Q: The target is a cation-binding protein from Gammaproteobacteria.

Target sequence: MHPLLEELRTYHHNICAPIEQIKSLLDIFKGETCNAADRNKLFRLLESLHGEAEALHHQNEELIRRLLLTTRAPVHPRVLDIERDHQGFERIANQLKALEHSSHTPKEIASFIEDYIHKYHDHLDSEENIFFPLANEWLSDNQWQEIKRQWQKER

Starting binder: SRVAELEALVDEKLAEVNALLEELKDVKDPELKAEVQMIKDQVKLYSDIFDEMVAGKGDLDESEVISYLEEVAFLLQLEIDWANEVIEKANS

The two are predicted to dock like this:
């Protein structure tokens, strides 16, 4: 697989641990046995999934997606949804911040965040199983050089 | 409004590509028939996305609606261009 796609896959691998930690905390919230430390940890983990690294990751995926759409590659609906998903996650992140200071019950909080995590997993699966393979197959060497010139890195 | 202008533009491009596809309905060359089918599949996808966006745009920020409509119009123009290429091949 192209090295730039492997960088994107490495980012997806690096966020697996925070996601699994969130899922474990949601079980505690559903059981209504969470404490203040559990609540703080949950919202700090959610905050870490929505930051500069995530924004740069999405910008790099968009560089690839826009060029893929100009090829004769058979466009899958999920490839078109990727940019929409990224915009939606930005809105959801703001809604999740509001939950931290709300009067919502632990079960209500767990329900909102579980829906988010489900959408996030579906998004990552679409990138790994549909978008990245299509990009690897259909983008030309010249298009990859153009992407590399525009590639965004954290620093 | 800009949204109304873009919706009209998408409608116009859908009408244009569908007219080109009707012109191509009886093409016999198997390779060209496969290209026509690819264009049909993509136009159907973009038409369905457009219809869904129009039905749900009240739940979206206006800048998101504009961005999505601009992308759909761009993609439909690529299909129009490719349909015209198939017509040229069929007539050569």
């Amino acid at each position: 697989m192209h090295p730039l796609l492997e960088e994107l896959r490495t980012y997806h691998h690096n966020i697996c641990a925070p996601i699994e930690q969130i899922k474990s905390l949601l079980d505690i919230f559903k059981g209504e046995t969470c404490n203040a430390a559990d609540r703080n940890k949950l919202f700090r983990l959610l905050e870490s999934l929505h930051g500069e690294a995530e924004a740069l990751h999405h910008q790099n995926e968009e560089l690839i997606r826009r060029l893929l759409l100009t090829t004769r590659a058979p466009v899958h609906p999920r490839v078109l949804d990727i940019e929409r998903d990224h915009q939606g996650f930005e809105r959801i992140a703001n809604q999740l911040k509001a939950l931290e200071h709300s009067s919502h019950t632990p079960k209500e909080i767990a329900s909102f965040i579980e829906d988010y995590i489900h959408k996030y997993h579906d998004h990552l699966d679409s990138e790994e199983n549909i978008f990245f393979p299509l990009a690897n197959e259909w983008l030309s060497d010249n298009q990859w050089q153009e992407i590399k010139r525009q590639w965004q890195k954290e620093r | 409004s800009r949204v109304a202008e873009l919706e009209a533009l998408v409608d116009e491009k859908l009408a244009e590509v569908n007219a080109l596809l009707e012109e191509l309905k009886d093409v016999k060359d198997p390779e060209l028939k496969a290209e026509v089918q690819m264009i049909k599949d993509q136009v159907k996808l973009y038409s369905d996305i457009f219809d869904e966006m129009v039905a749900g745009k009240g739940d979206l920020d206006e800048s998101e609606v504009i961005s999505y409509l601009e992308e759909v119009a761009f993609l439909l123009q690529l299909e129009i261009d490719w349909a015209n290429e198939v017509i040229e091949k069929a007539n050569s």

A: All structures here, and all verdicts on whether an edit strengthens, weakens or maintains binding, are computed rather than measured.

Q: With the starting binder as the reference, what does Q42→L do?

A: Q42, in the binder's second helix, rests against target V75. The edit is predicted to impair binding severely. The variant cannot be placed on the target with confidence, so its contacts are unknown, but the position may need a polar tip, which leucine lacks.

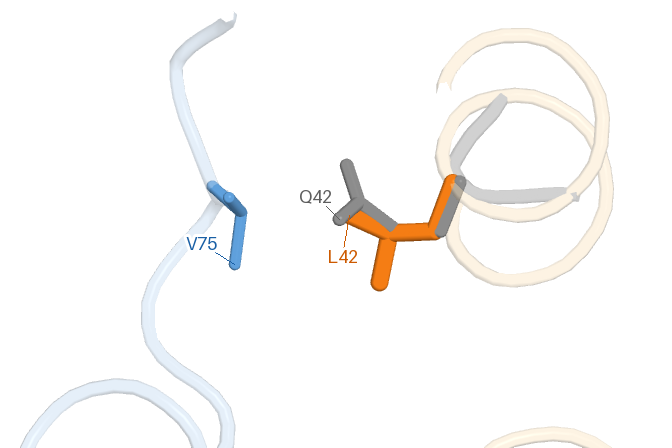
Q42→L near target V75, with the variant laid onto the reference's pose, the old side chain in gray, the new one in orange and the target in blue. In every panel, a dashed line is a polar contact in that particular model; the description keeps to bonds found in a majority of the models.

Q: What about L60→M?

A: L60 lies in a binder loop and only grazes target R91. Predicted binding is essentially unchanged, so leucine stays. Methionine brushes target R84 instead, and binder M38 picks up target R72, apparently to little effect.

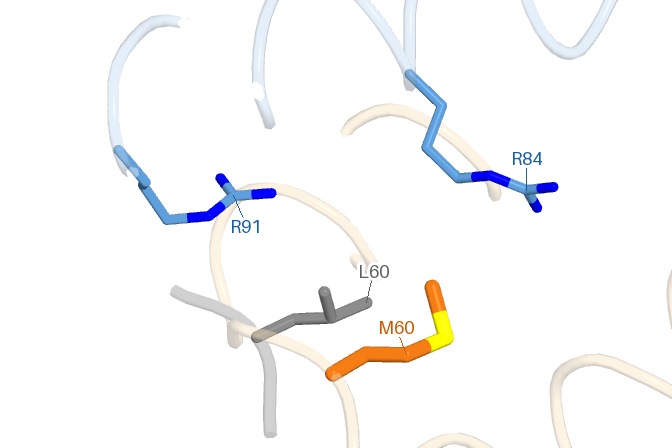
L60→M, shown with target R84 and R91.

Q: And its neighbor, D61→P?

A: D61, in the same loop, has no lasting contact with the target. Proline is predicted to improve binding, and this variant becomes the reference. P61 sits against target R91, and its ring, which restricts the backbone, may also steady the loop.

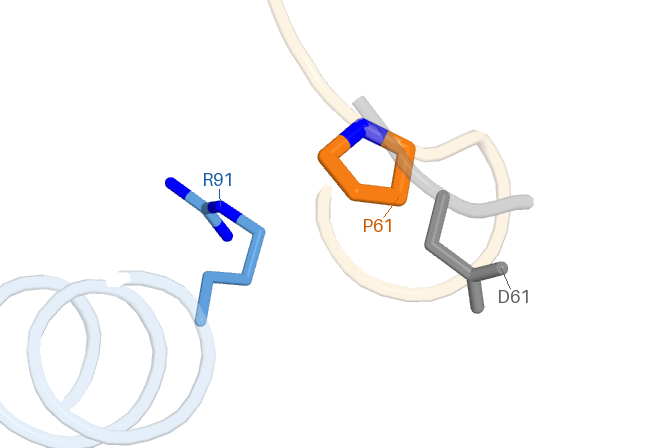
D61→P, shown with target R91.

Q: How does E64→L fare?

A: E64, in the binder's third helix, lies against target Q87 and forms a salt bridge with target R91. The edit is predicted to impair binding and is dropped. Leucine still meets Q87 but cannot pair with the arginine's positive charge, which probably explains the loss.

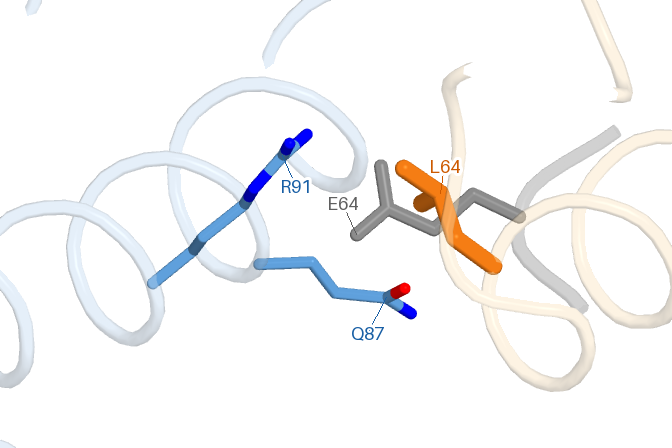
E64→L, shown with target Q87 and R91.

Q: What happens with L45→V + I49→Y?

A: Both are in the binder's second helix, where L45 contacts target V75 and P77, and I49 just reaches target L80. Together the edits are predicted to improve binding, and both enter the reference.

V45 keeps P77, while Y49 settles against L80. Binder Q42 now lies against target P74 and V75 and hydrogen-bonds to the V75 backbone, while binder W82 loses target T71. The helix may fit more closely with its bulk redistributed, but neither edit can take the credit alone.

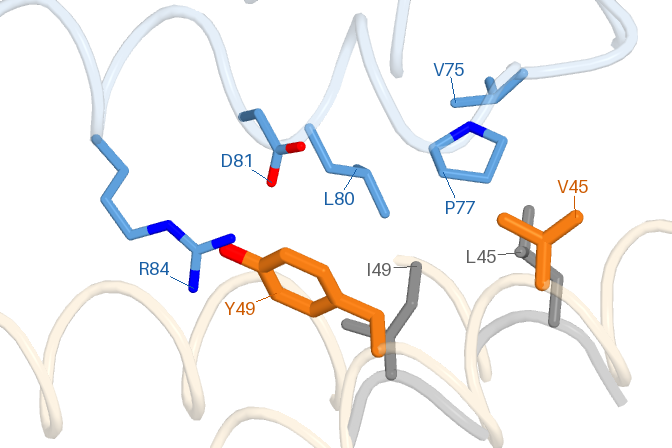
L45→V + I49→Y, shown with target V75, P77, L80, D81 and R84.

Q: What does M53→I do?

A: M53, in the binder's second helix, makes only glancing contact with target R84. Isoleucine is predicted to improve binding and is carried forward. It has no steady contact with the target, so the contacts do not explain the gain.

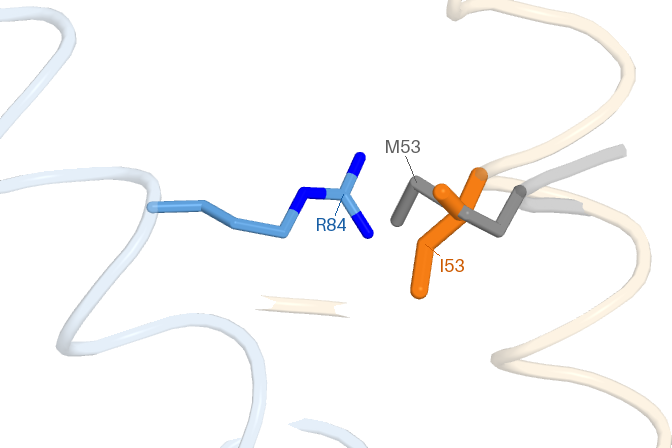
M53→I, shown with target R84.

Q: And E35→D?

A: E35, earlier in that helix, skims target R72. Binding is predicted to stay about the same, and the reference keeps glutamate. The shorter aspartate has no stable target partner, while binder M38 gains contact with target P74. The original contact seems to matter little in this reference.

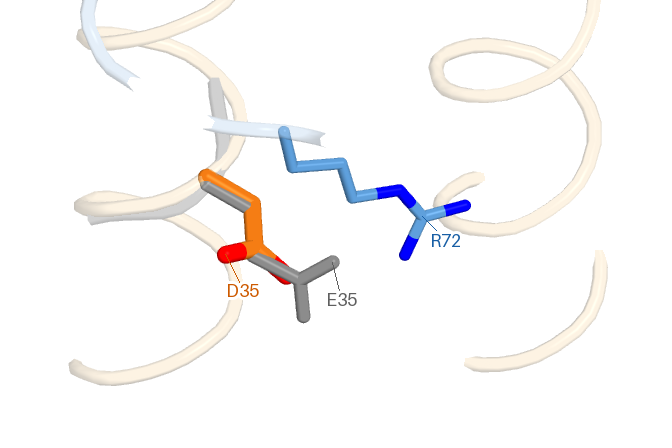
E35→D, shown with target R72.

Q: How about Y49→F?

A: Binder Y49 now lies against target L80 and R84. The edit is predicted to preserve binding without a clear gain, so tyrosine remains. Phenylalanine reaches the same residues, which suggests that the hydroxyl group is dispensable.

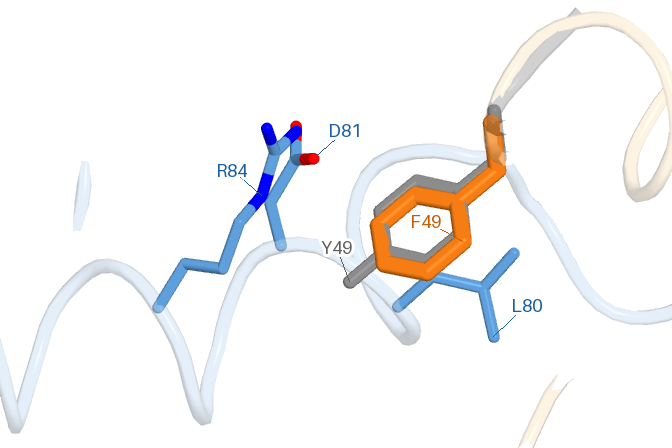
Y49→F, shown with target L80, D81 and R84.

Q: What comes of V45→Y?

A: Binder V45 sits against target P77. Tyrosine is predicted to impair binding greatly, so valine stays. Y45 touches target V75 as well as P77, but binder Q42 loses its contact with target P74 and its hydrogen bond to the V75 backbone. Binder K89 also ends up near target R72, another positive charge. The large ring probably pushes the helix out of its close fit with the target loop.

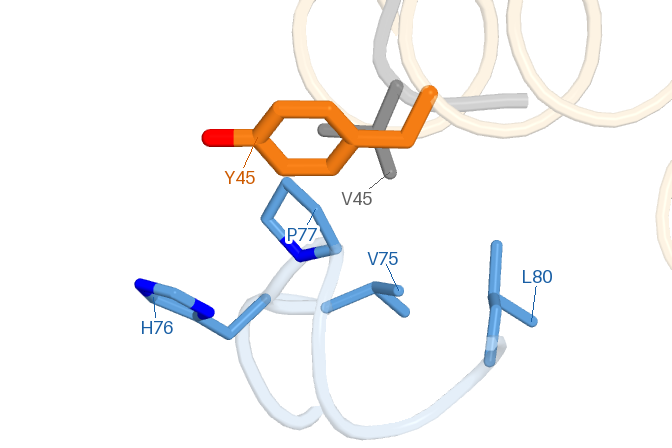
V45→Y, shown with target V75, H76, P77 and L80.

Q: And P61→W?

A: P61, in the binder loop, leans on target R91. This edit is predicted to impair binding, and proline is retained. Tryptophan leans on R91 too, so contact alone does not explain the difference. Proline's advantage over both aspartate and tryptophan may lie in how it shapes the loop.

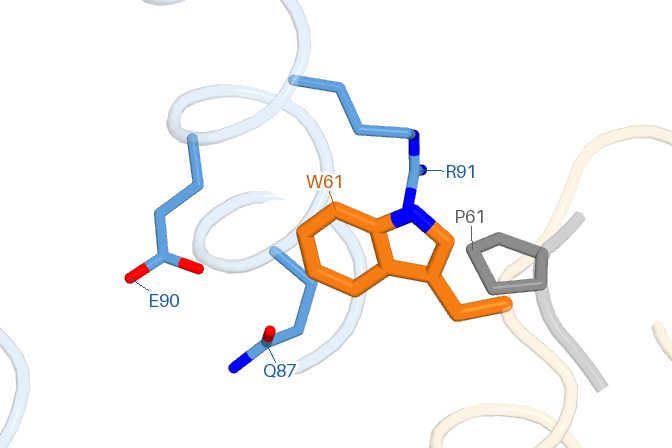
P61→W, shown with target Q87, E90 and R91.

Q: What does S63→D change?

A: S63, in the binder's third helix, makes no sustained contact with the target. Predicted binding holds level, and the edit is not kept. Aspartate finds no partner either, so its charge is probably too far from the target to matter.

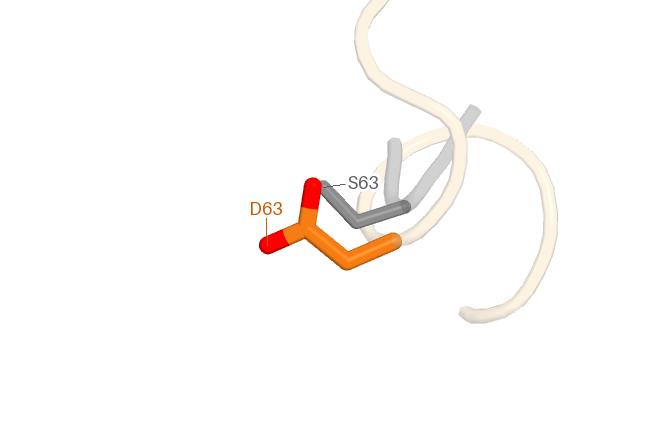
S63→D, with no target residue near enough to be drawn.

Q: How does E71→Y turn out?

A: E71, in the binder's third helix, forms a salt bridge with target R65 and touches target L69, though it also sits near the target's acidic E62 and E83. The edit is predicted to impair binding sharply and is set aside. Tyrosine lies against target R66 and L69 and hydrogen-bonds to the R66 backbone. Neither these contacts nor relief from the nearby like charges appears to make up for the salt bridge.

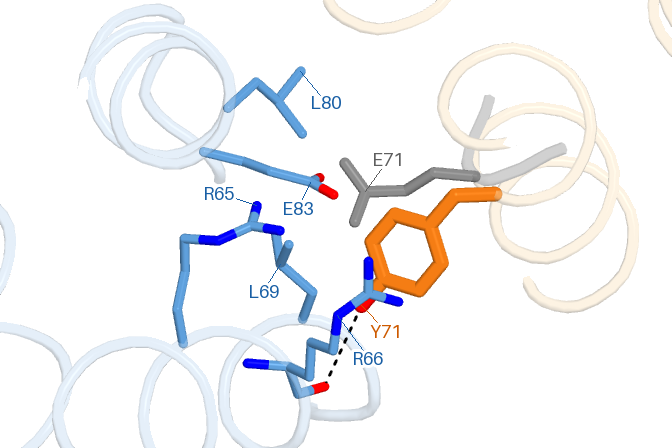
E71→Y, shown with target R65, R66, L69, L80 and E83.

Q: What about Y49→M?

A: The ring of binder Y49 spans target L80 and R84. Methionine is predicted to impair binding by a wide margin, leaving the reference as it is. It keeps L80 but loses R84, perhaps because a slim, flexible chain cannot cover the surface that a flat ring does.

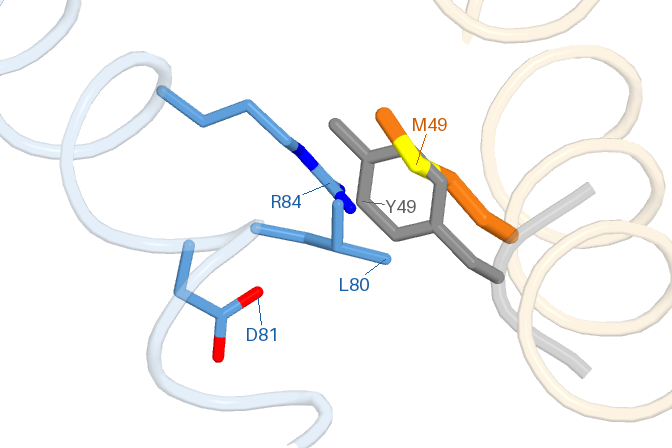
Y49→M, shown with target L80, D81 and R84.

Q: And L60→Q?

A: L60, in the binder loop, has only a light contact with target R91. No real change in binding is predicted, so leucine stays. Glutamine touches R91 just as lightly. With methionine also tolerated, this looks like a permissive position at the rim of the interface.

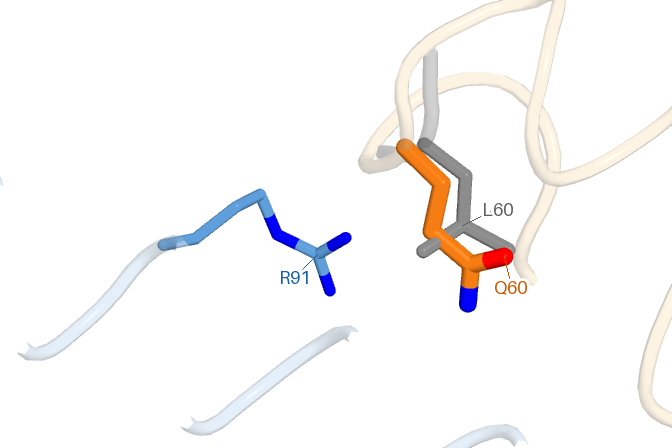
L60→Q, shown with target R91.

Q: What happens with Y49→L?

A: The starting point is again binder Y49 against target L80 and R84. Leucine is predicted to impair binding heavily and is not adopted. Like methionine, it holds only L80. Since phenylalanine can stand in for tyrosine, hydrophobicity alone seems insufficient: an aromatic face is probably needed to reach the arginine.

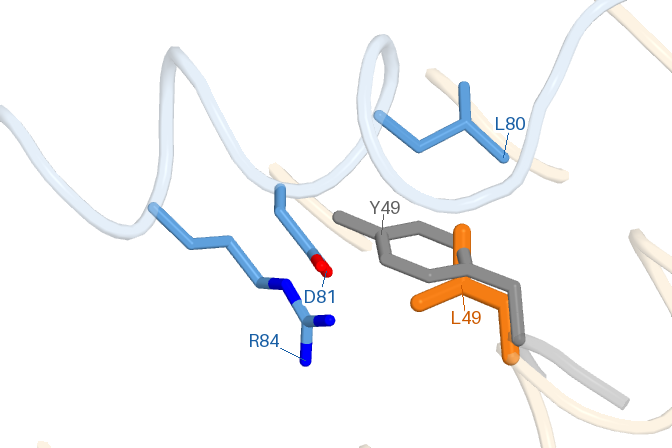
Y49→L, shown with target L80, D81 and R84.

Q: How does Q42→R fare?

A: Binder Q42 contacts target P74 and V75 and hydrogen-bonds to the V75 backbone. Arginine is predicted to improve binding, and the variant becomes the reference.

R42 hydrogen-bonds to the backbone of target T71 and A73 and lies along target R72 and V75, while binder V45 gains contact with V75. Arginine's reach and hydrogen-bond donors likely suit the carbonyl oxygens of this loop. Glutamine can also donate, whereas leucine cannot, which fits the predictions for all three.

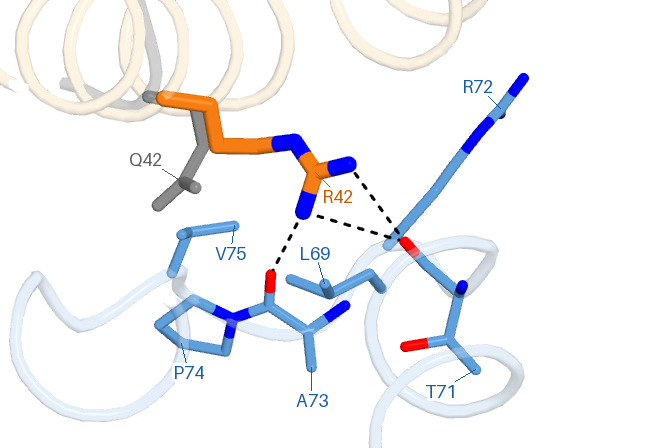
Q42→R, shown with target L69, T71, R72, A73, P74 and V75.

Q: What about E71→I?

A: Binder E71 pairs with target R65 while sitting near the like charge of target E62. Isoleucine is predicted to impair binding, so glutamate remains. I71 rests on target R66, and as with tyrosine, the missing salt bridge is the likely cost.

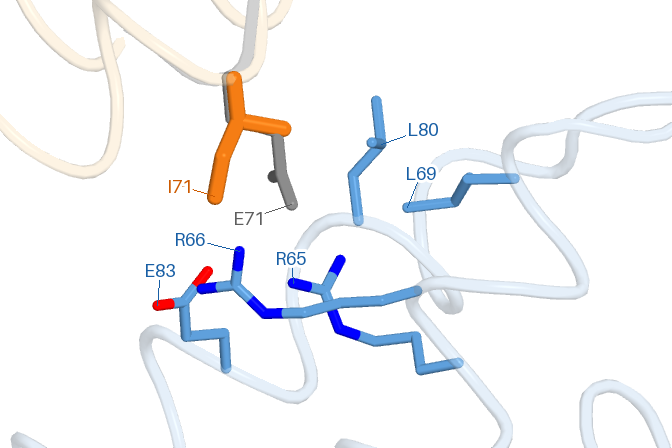
E71→I, shown with target R65, R66, L69, L80 and E83.

Q: And F74→D?

A: F74, in the binder's third helix, lies against target T70. The edit is predicted to leave binding much as it is, and the reference stands. Aspartate makes no persistent target contact, so the ring's contact with T70 seems to contribute little.

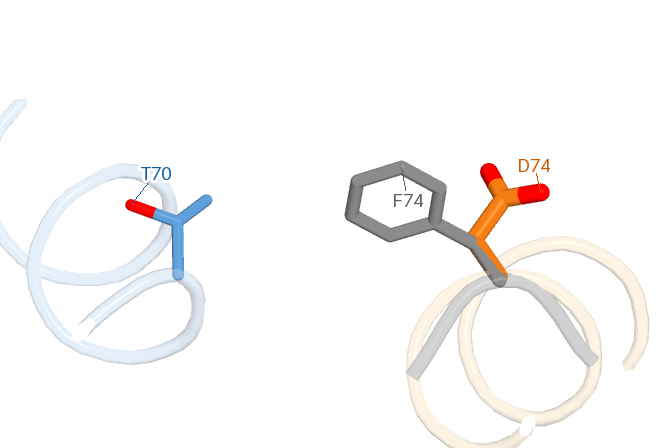
F74→D, shown with target T70.

Q: Which design comes out best overall?

A: It is the reference carrying Q42→R + L45→V + I49→Y + M53→I + D61→P. Together these edits are predicted to improve binding greatly over the start, and the interface is modelled with confidence.

Its sequence: SRVAELEALVDEKLAEVNALLEELKDVKDPELKAEVQMIKDRVKVYSDYFDEIVAGKGDLPESEVISYLEEVAFLLQLEIDWANEVIEKANS

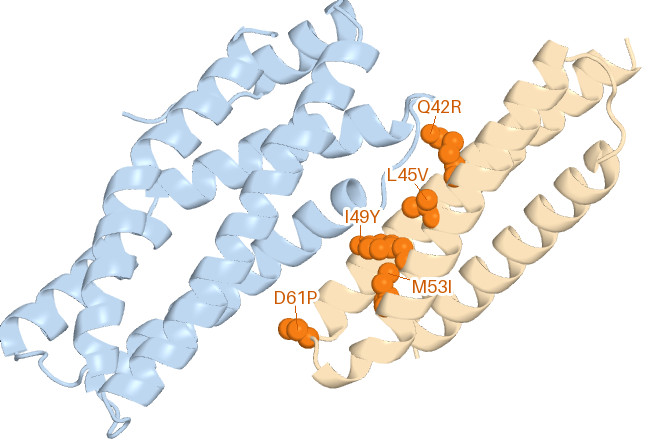
The whole final complex, with the target in pale blue, the binder in pale orange and the side chains that differ from the start as orange spheres.

Q: What does this target want from a binder?

A: On the binder's second helix, the predictions favor a long hydrogen-bond donor at 42, with arginine the best of those tried, to meet the backbone of the target loop from T71 to V75. They favor a compact side chain such as valine at 45, against target V75 and P77, and an aromatic ring at 49, across target L80 and R84. Isoleucine is preferred to methionine at 53, for no evident reason at the interface.

Further along the binder, they favor proline at 61 beside target R91, and glutamates at 64 and 71 to pair with target R91 and R65. Binder positions 35, 60, 63 and 74 tolerate the edits tried. Binder Y46, Y68, L75, L78 and W82 add packing in the model, and binder E52 and E85 form salt bridges with target R84 and R72, but no variant tests their importance.

The choices to avoid in the binder, as far as the predictions go, are leucine at 42, a bulky ring at 45, a non-aromatic side chain at 49, tryptophan or aspartate in place of P61, and trading the salt bridge at 64 or 71 for uncharged packing.